# Binding a charged helix on 5-formyltetrahydrofolate cyclo-ligase

How does a protein hold on to a helix that is both greasy and positively charged? The site on this 5-formyltetrahydrofolate cyclo-ligase from Eubacteriales offers a low strip of alanines and leucine, bordered by arginines and lysines. A binder has to cover the strip without stranding those charges.

Target sequence: MNKRSARALAKARVKTLSDAEKLIKSGVIVNDVLSFVDENGIKSVFVYKSSDDEVQTNAIIDGLFERGVKVYIPKISGDLMRLSVISKKSKFVRNIFGIFETTDDGEDFFDAELNIVPLVAFDKTLTRLGHGKGYYDRYLEKATGRILALAYDCQEIDEIDSETHDVKMQLVITESGRKGG

Starting binder, 68 residues: MSGRERILRFVREQAKAIASALVEKYAEAREEGNDDLAELIEFYLEAMVELIEAVERLIERERARARR

Here is the predicted structure of the unmutated complex.
Amino acid sequence: MNKRSARALAKARVKTLSDAEKLIKSGVIVNDVLSFVDENGIKSVFVYKSSDDEVQTNAIIDGLFERGVKVYIPKISGDLMRLSVISKKSKFVRNIFGIFETTDDGEDFFDAELNIVPLVAFDKTLTRLGHGKGYYDRYLEKATGRILALAYDCQEIDEIDSETHDVKMQLVITESGRKGG
Amino acid sequence: MSGRERILRFVREQAKAIASALVEKYAEAREEGNDDLAELIEFYLEAMVELIEAVERLIERERARARR
Repeated sequence: MNKRSARALAKARVKTLSDAEKLIKSGVIVNDVLSFVDENGIKSVFVYKSSDDEVQTNAIIDGLFERGVKVYIPKISGDLMRLSVISKKSKFVRNIFGIFETTDDGEDFFDAELNIVPLVAFDKTLTRLGHGKGYYDRYLEKATGRILALAYDCQEIDEIDSETHDVKMQLVITESGRKGG
Repeated sequence: MSGRERILRFVREQAKAIASALVEKYAEAREEGNDDLAELIEFYLEAMVELIEAVERLIERERARARR
């Protein structure tokens, strides 16, 4: 399936999930992510701030704070994705895309031990398909840590047409479990 | 809520209902091995998602104006 059709199918499937379904599925995923962090002794995490159509990450962020893990979130600066360190006391503003960010300029940082990223679609080979703007793709090319994507099961496509420069994920966590390794 | 926002929300919900039905029809076409029908449904899924996303952007712009 070409990337445009794969995005459309996966997005349509997510649009059919109710708010209650998303909350329940996100809760299962949160627990598994936090178990993964514990099992691997992860001390620094880059994690996305979720939109309504993504696996919800607020509870992951809260659980990371409780563990004393250093937490980074994305800050979009022109064409670049920079990282902002956050704490329980951090304050957020809604940007022009409706995404909550800090007010600082962020920093160029690529050495988080774990990178928790969103996707639109994935396949069995762990090809990640995003919205097509390339922010995560460019960041992940430089990132040194593990790459973990969060998804609902319905975002899995049988086969996505991939290009040689596409970033492969090491792990995808869905409500049905871990995919890859 | 403005009258513009009410119309946009109505269109979004109708488009989501159509997309949901198309997702089901797509699965049926794939199970039956009807590749021609599956391809047609992919085309309409693309159109419906584009409509939903465009409407969602307009809703957010209306809500942002209301916050000012």

At the start, binder helix 1 rests S20, V23 and Y26 against target T16, A12/R13 and L9, respectively. Helix 2 sets V49 on target A8, K11 and A12, while its E53 and E56 form salt bridges with target K11 and K15.

All structures and effects described here come from computer prediction rather than experiment. Each trial modifies the best design so far and is compared with it.

## Helix 1 and the acidic face of helix 2

R12→L/A17→G presumably makes the binder superior to the starting design, and both changes are kept. Neither position touches the target steadily, before or after. Elsewhere, binder Y26, E42 and L45 gain contact with target M1, S5 and L9, respectively. Binder E53 loses its packing on target K11, and binder R67 no longer sits near the like charge of target R94. The benefit seems indirect, perhaps from a small shift in how the helices sit.

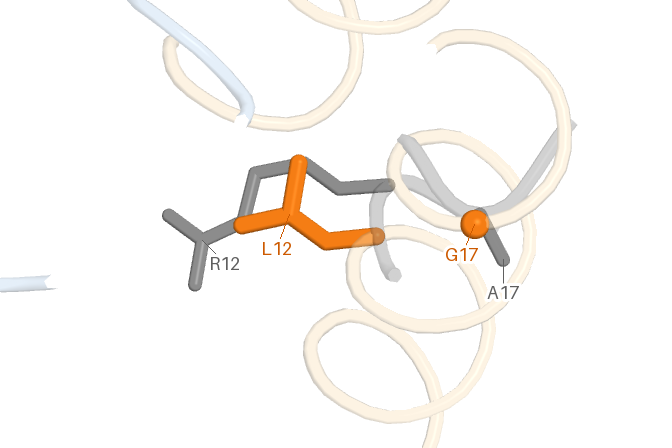
R12→L/A17→G, with old side chains gray and new ones orange; target residues, blue in these close-ups, are too distant to appear. Dashes in these pictures mark polar contacts in a single prediction; the text follows the consensus of the predictions, so the two can differ.

With E42→A/L45→H/E46→K, the predicted grip loosens, and the changes are dropped. Both glutamates had hydrogen-bonded to target S5, and L45 had covered target L9. The binder now docks differently, with these positions facing target D19, A20, L23 and I24. A lysine may be unwelcome beside target R4, though the three changes cannot be separated.

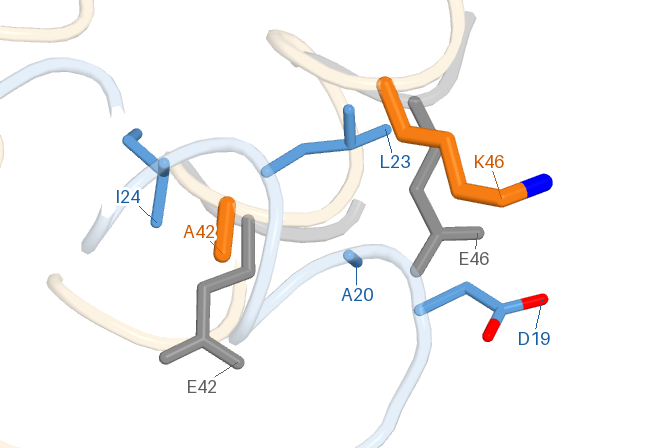
E46→K and E42→A near target D19, A20, L23 and I24, with the old binder laid onto the new pose.

For E13→G, the computed verdict is inconsequential, so E13 stays. Neither side chain makes steady contact with the target. Glycine usually destabilizes a helix, but no cost to binding is predicted here.

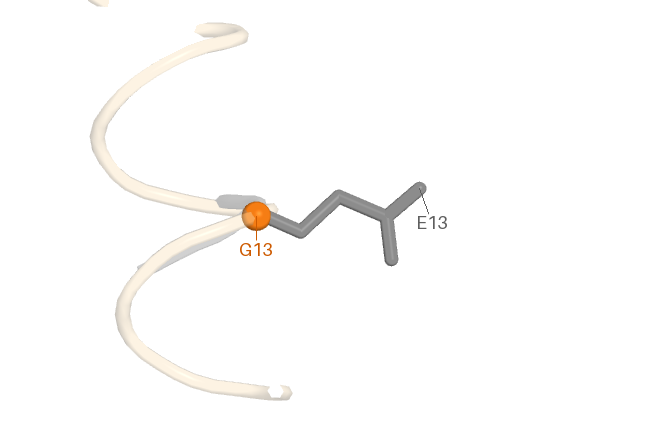
E13→G, with no target residue near enough to draw.

E42→Q/E46→Q/E56→Q is likely very detrimental to binding and is discarded. The model no longer places the binder with confidence. Glutamine keeps glutamate's size and can still hydrogen-bond, but it cannot form the salt bridge that E56 makes with target K15. Charge therefore seems to matter at one or more of these positions.

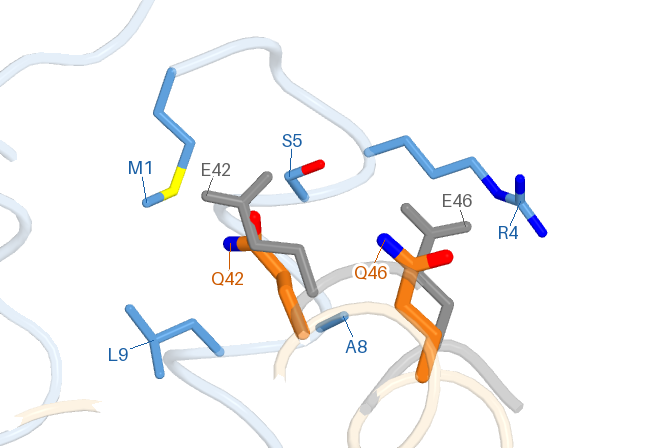
E46→Q and E42→Q beside target M1, R4, S5, A8 and L9.

V49→R/E56→D presumably leaves the binder far inferior to the best design so far, and is set aside. No reliable pose emerges. Arginine would bring a long cation to the spot where valine covers target A8, K11 and A12. Aspartate keeps the charge at 56 but has less reach toward target K15. Either could be responsible.

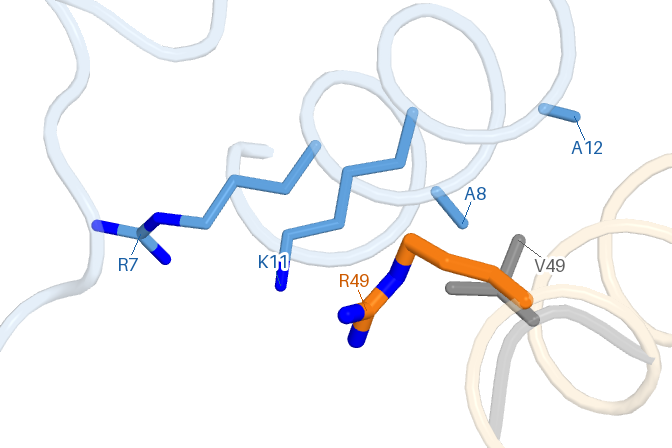
V49→R laid onto the earlier pose, near target R7, A8, K11 and A12.

With E60→L, the modelled grip neither tightens nor loosens, and E60 remains. The glutamate only grazes target R94, and leucine finds no steady partner. Binder L45 also loses contact with target L9 without evident cost. An acid at the fringe of the site apparently contributes little.

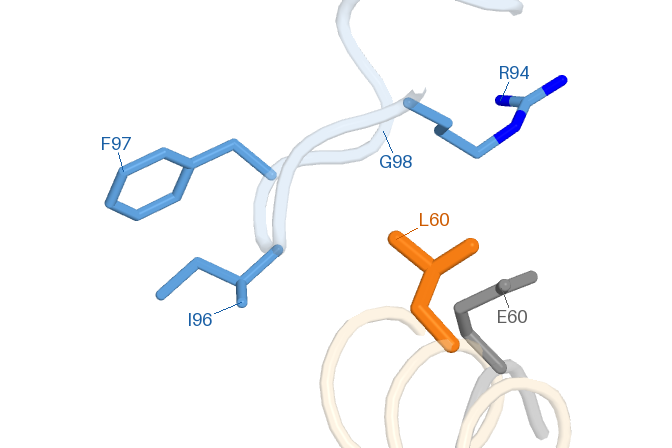
E60→L near target R94, I96, F97 and G98.

## The nonpolar strip and the K15 edge

The prediction for K16→R/S20→N is strongly detrimental, and neither change is retained. Binder position 16 still brushes target K15 and T16, and position 20 still rests on T16. Both replacements are larger, so crowding is conceivable, but the contacts do not explain the loss.

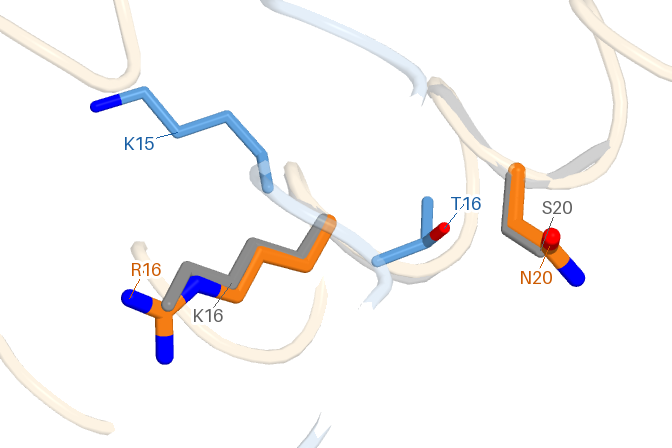
S20→N and K16→R beside target K15 and T16.

S20→R/V23→Q/L45→F is likely to harm binding severely and is rejected. The model cannot settle on a placement. The original residues lie against target T16, A12/R13 and L9, respectively, and every replacement is bigger. Glutamine also puts a polar amide over an alanine methyl group, which offers no hydrogen bond in return. Poor fit along the strip is a plausible cause.

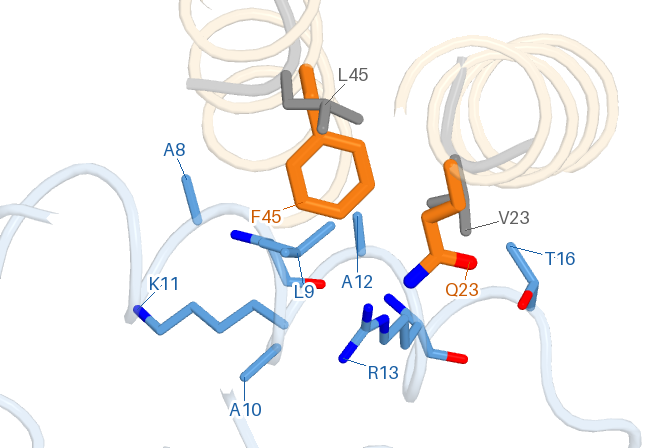
V23→Q/L45→F laid onto the earlier pose, along target A8 through R13 and T16.

E42→Y/V49→W/E56→W presumably makes a far weaker binder, and it goes no further. The docking becomes uncertain. Aromatic rings replace the partners of target S5, A12 and K15. Rings can pay off in a pocket, but against an exposed helix they may simply hold the proteins apart. The salt bridge from position 56 is also forfeited.

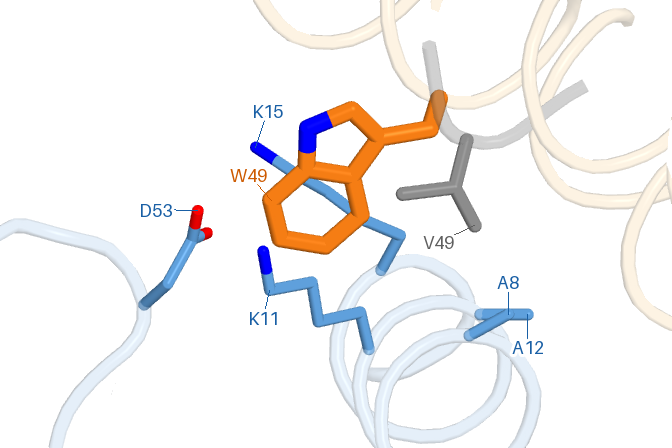
V49→W near target A8, K11, A12, K15 and D53.

With E56→L, the predicted grip loosens sharply, so the glutamate stays. Leucine makes only glancing contact with target K15, and binder L45 slips off target L9. This single change suggests that the salt bridge outweighs any repulsion between E56 and nearby target D53. It may also account for part of the losses in the trials placing Q, D or W here, since none offers both glutamate's charge and its reach.

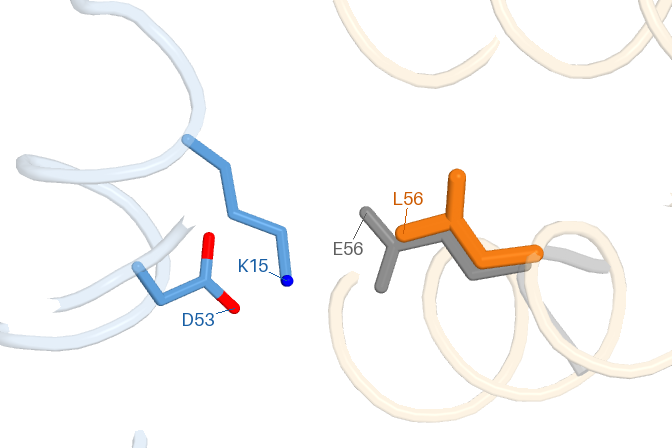
E56→L beside target K15 and D53.

## The target's N-terminal turns and the rim

E42→V/E46→D/A64→E earns a computed verdict of beneficial, and all three changes are carried forward. Both hydrogen bonds to target S5 disappear, although V42 still lies against that serine. D46 keeps contact with target A8 and forms a salt bridge with target R4, where the longer glutamate had only packed. E64 just reaches target R94.

The neighbors adjust too. Binder L45 moves from target L9 to A12, binder Y26 and V49 lose target M1 and A8, respectively, and binder R67 again approaches target R94. The new ion pair is an appealing explanation, but no variant isolates it.

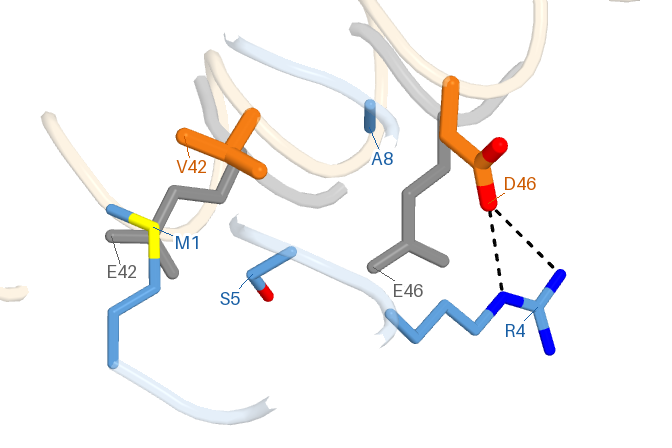
E46→D and E42→V beside target M1, R4, S5 and A8.

R30→N is likely neutral for binding and is not adopted. Both side chains make only marginal contact with target D158, so the arginine's charge apparently adds little. Binder R67 drifts from target R94 with no clear benefit.

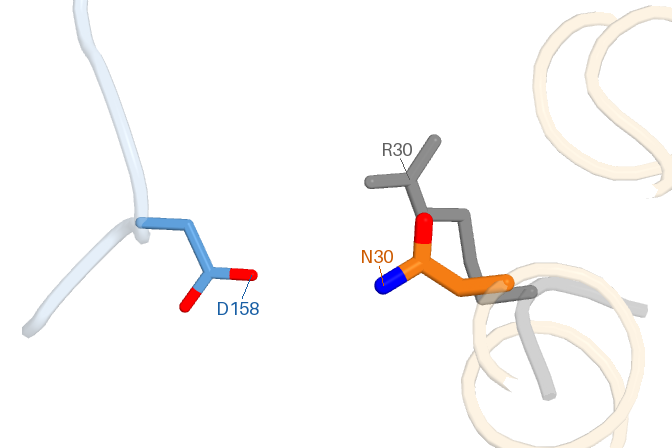
R30→N near target D158.

L45→M presumably makes the binder inferior to the best design so far, so leucine is retained. Methionine touches target L9 as well as A12, and binder R67 moves away from target R94. Both sound helpful, so the contacts leave this result unexplained. Leucine's compact, branched shape may suit the spot better, which would also fit the trials containing H and F.

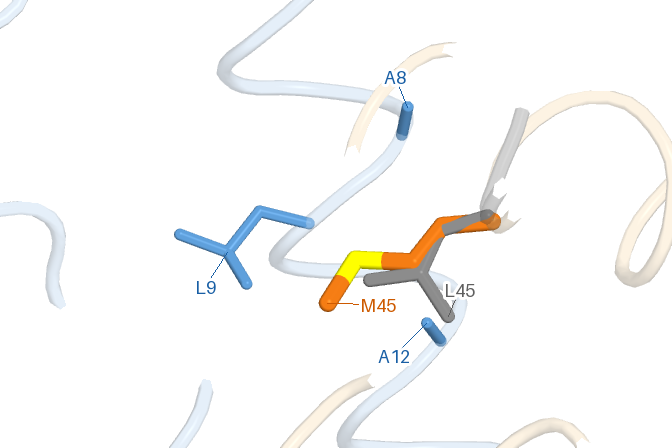
L45→M against target A8, L9 and A12.

With A19→T/V42→H/E53→Y, the expected grip loosens greatly, and the changes are abandoned. No trustworthy pose is found. A19 had skimmed target T16, V42 had rested on target S5, and E53 had paired with target K11 while lying against K15. Tyrosine cannot supply that ion pair, and the added bulk at 19 or 42 may also interfere.

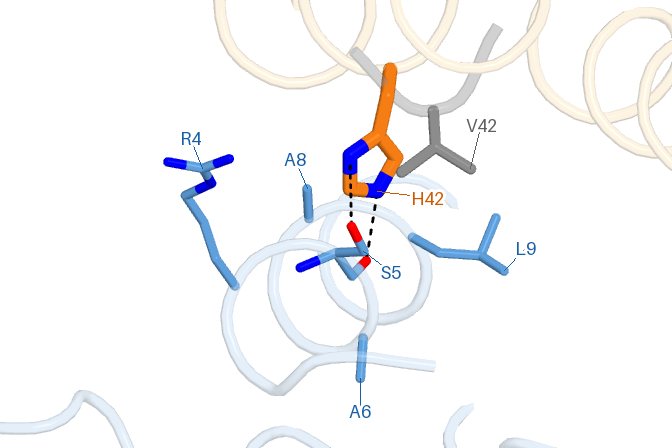
V42→H near target R4, S5, A6, A8 and L9.

## The A12–T16 patch and the basic flank

The modelled verdict on V23→L is beneficial, and leucine is carried forward. It keeps valine's contacts with target A12 and R13 and extends to T16, while binder R67 leaves the vicinity of target R94. One extra carbon probably covers the patch more fully, and leucine also favors helices more than valine does. Here the credit belongs to a single change.

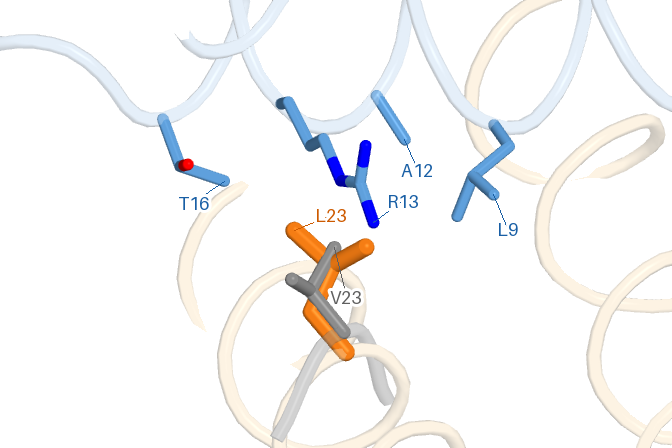
V23→L against target L9, A12, R13 and T16.

K16→A/E50→S/E53→I is likely highly detrimental to binding and is not kept. Two salt bridges vanish, from binder E50 to target R4 and from binder E53 to target K11. Isoleucine merely brushes target K15, which the alanine at 16 no longer reaches. Leaving the basic flank short of acidic partners is a reasonable explanation.

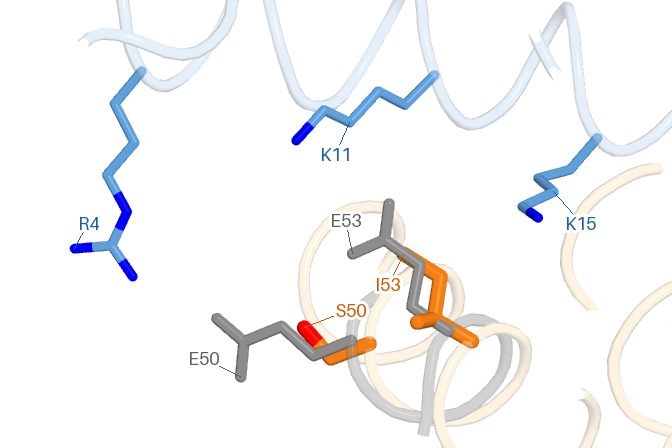
E53→I and E50→S near target R4, K11 and K15.

In the binder, R4→L/E50→N presumably leaves binding on par with the best design so far, which stands unchanged. Binder position 4 has no steady target contact either way. Asparagine gives up the bridge to target R4 at little apparent cost, perhaps because D46 also pairs with that arginine. This points toward E53, or possibly K16, as the costlier loss in the previous trial.

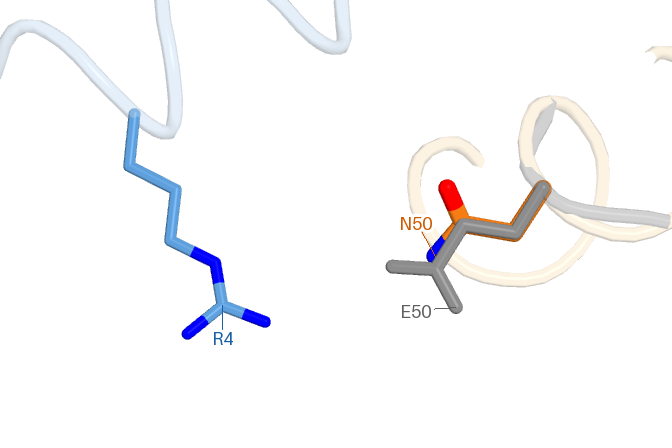
E50→N near target R4.

## What the site asks of a binder

The best design overall carries R12→L/A17→G/V23→L/E42→V/E46→D/A64→E. It is predicted to bind far better than the start, with a confidently modelled interface.

Final sequence: MSGRERILRFVLEQAKGIASALLEKYAEAREEGNDDLAELIVFYLDAMVELIEAVERLIERERERARR

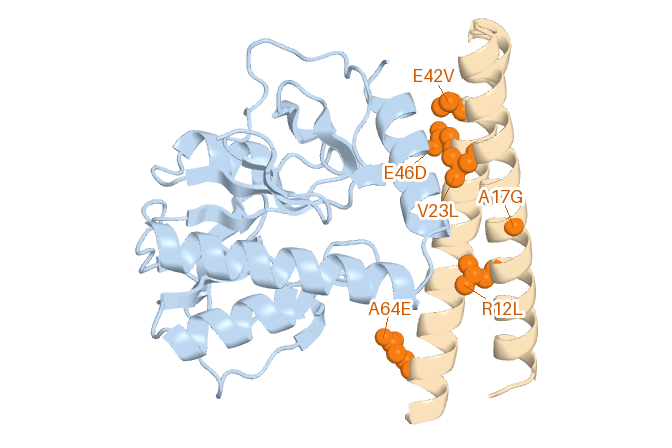
The final complex, with the target pale blue, the binder pale orange and side chains that differ from the start as orange spheres.

The predictions favor a center of medium-sized aliphatic side chains. Binder L23, L45 and V49 surround target A12, with L23 extending to R13 and T16. Around them, binder Y26 covers target L9, I52 lies against K15, and the small S20 and V42 meet T16 and S5.

Along the basic flank, they favor acids of suitable length: glutamate at 56 for target K15, glutamate at 53 for K11, and aspartate at 46 for R4. The evidence is strongest for E56, since the other two are only changed in combination. Binder E50, E60 and R30 appear replaceable, even though the final model shows R30 bridging to target D158.

The predictions argue against removing the acids that face the two lysines, and against methionine at 45. With less certainty, they also disfavor new rings or positive charges along the strip and larger side chains at 20.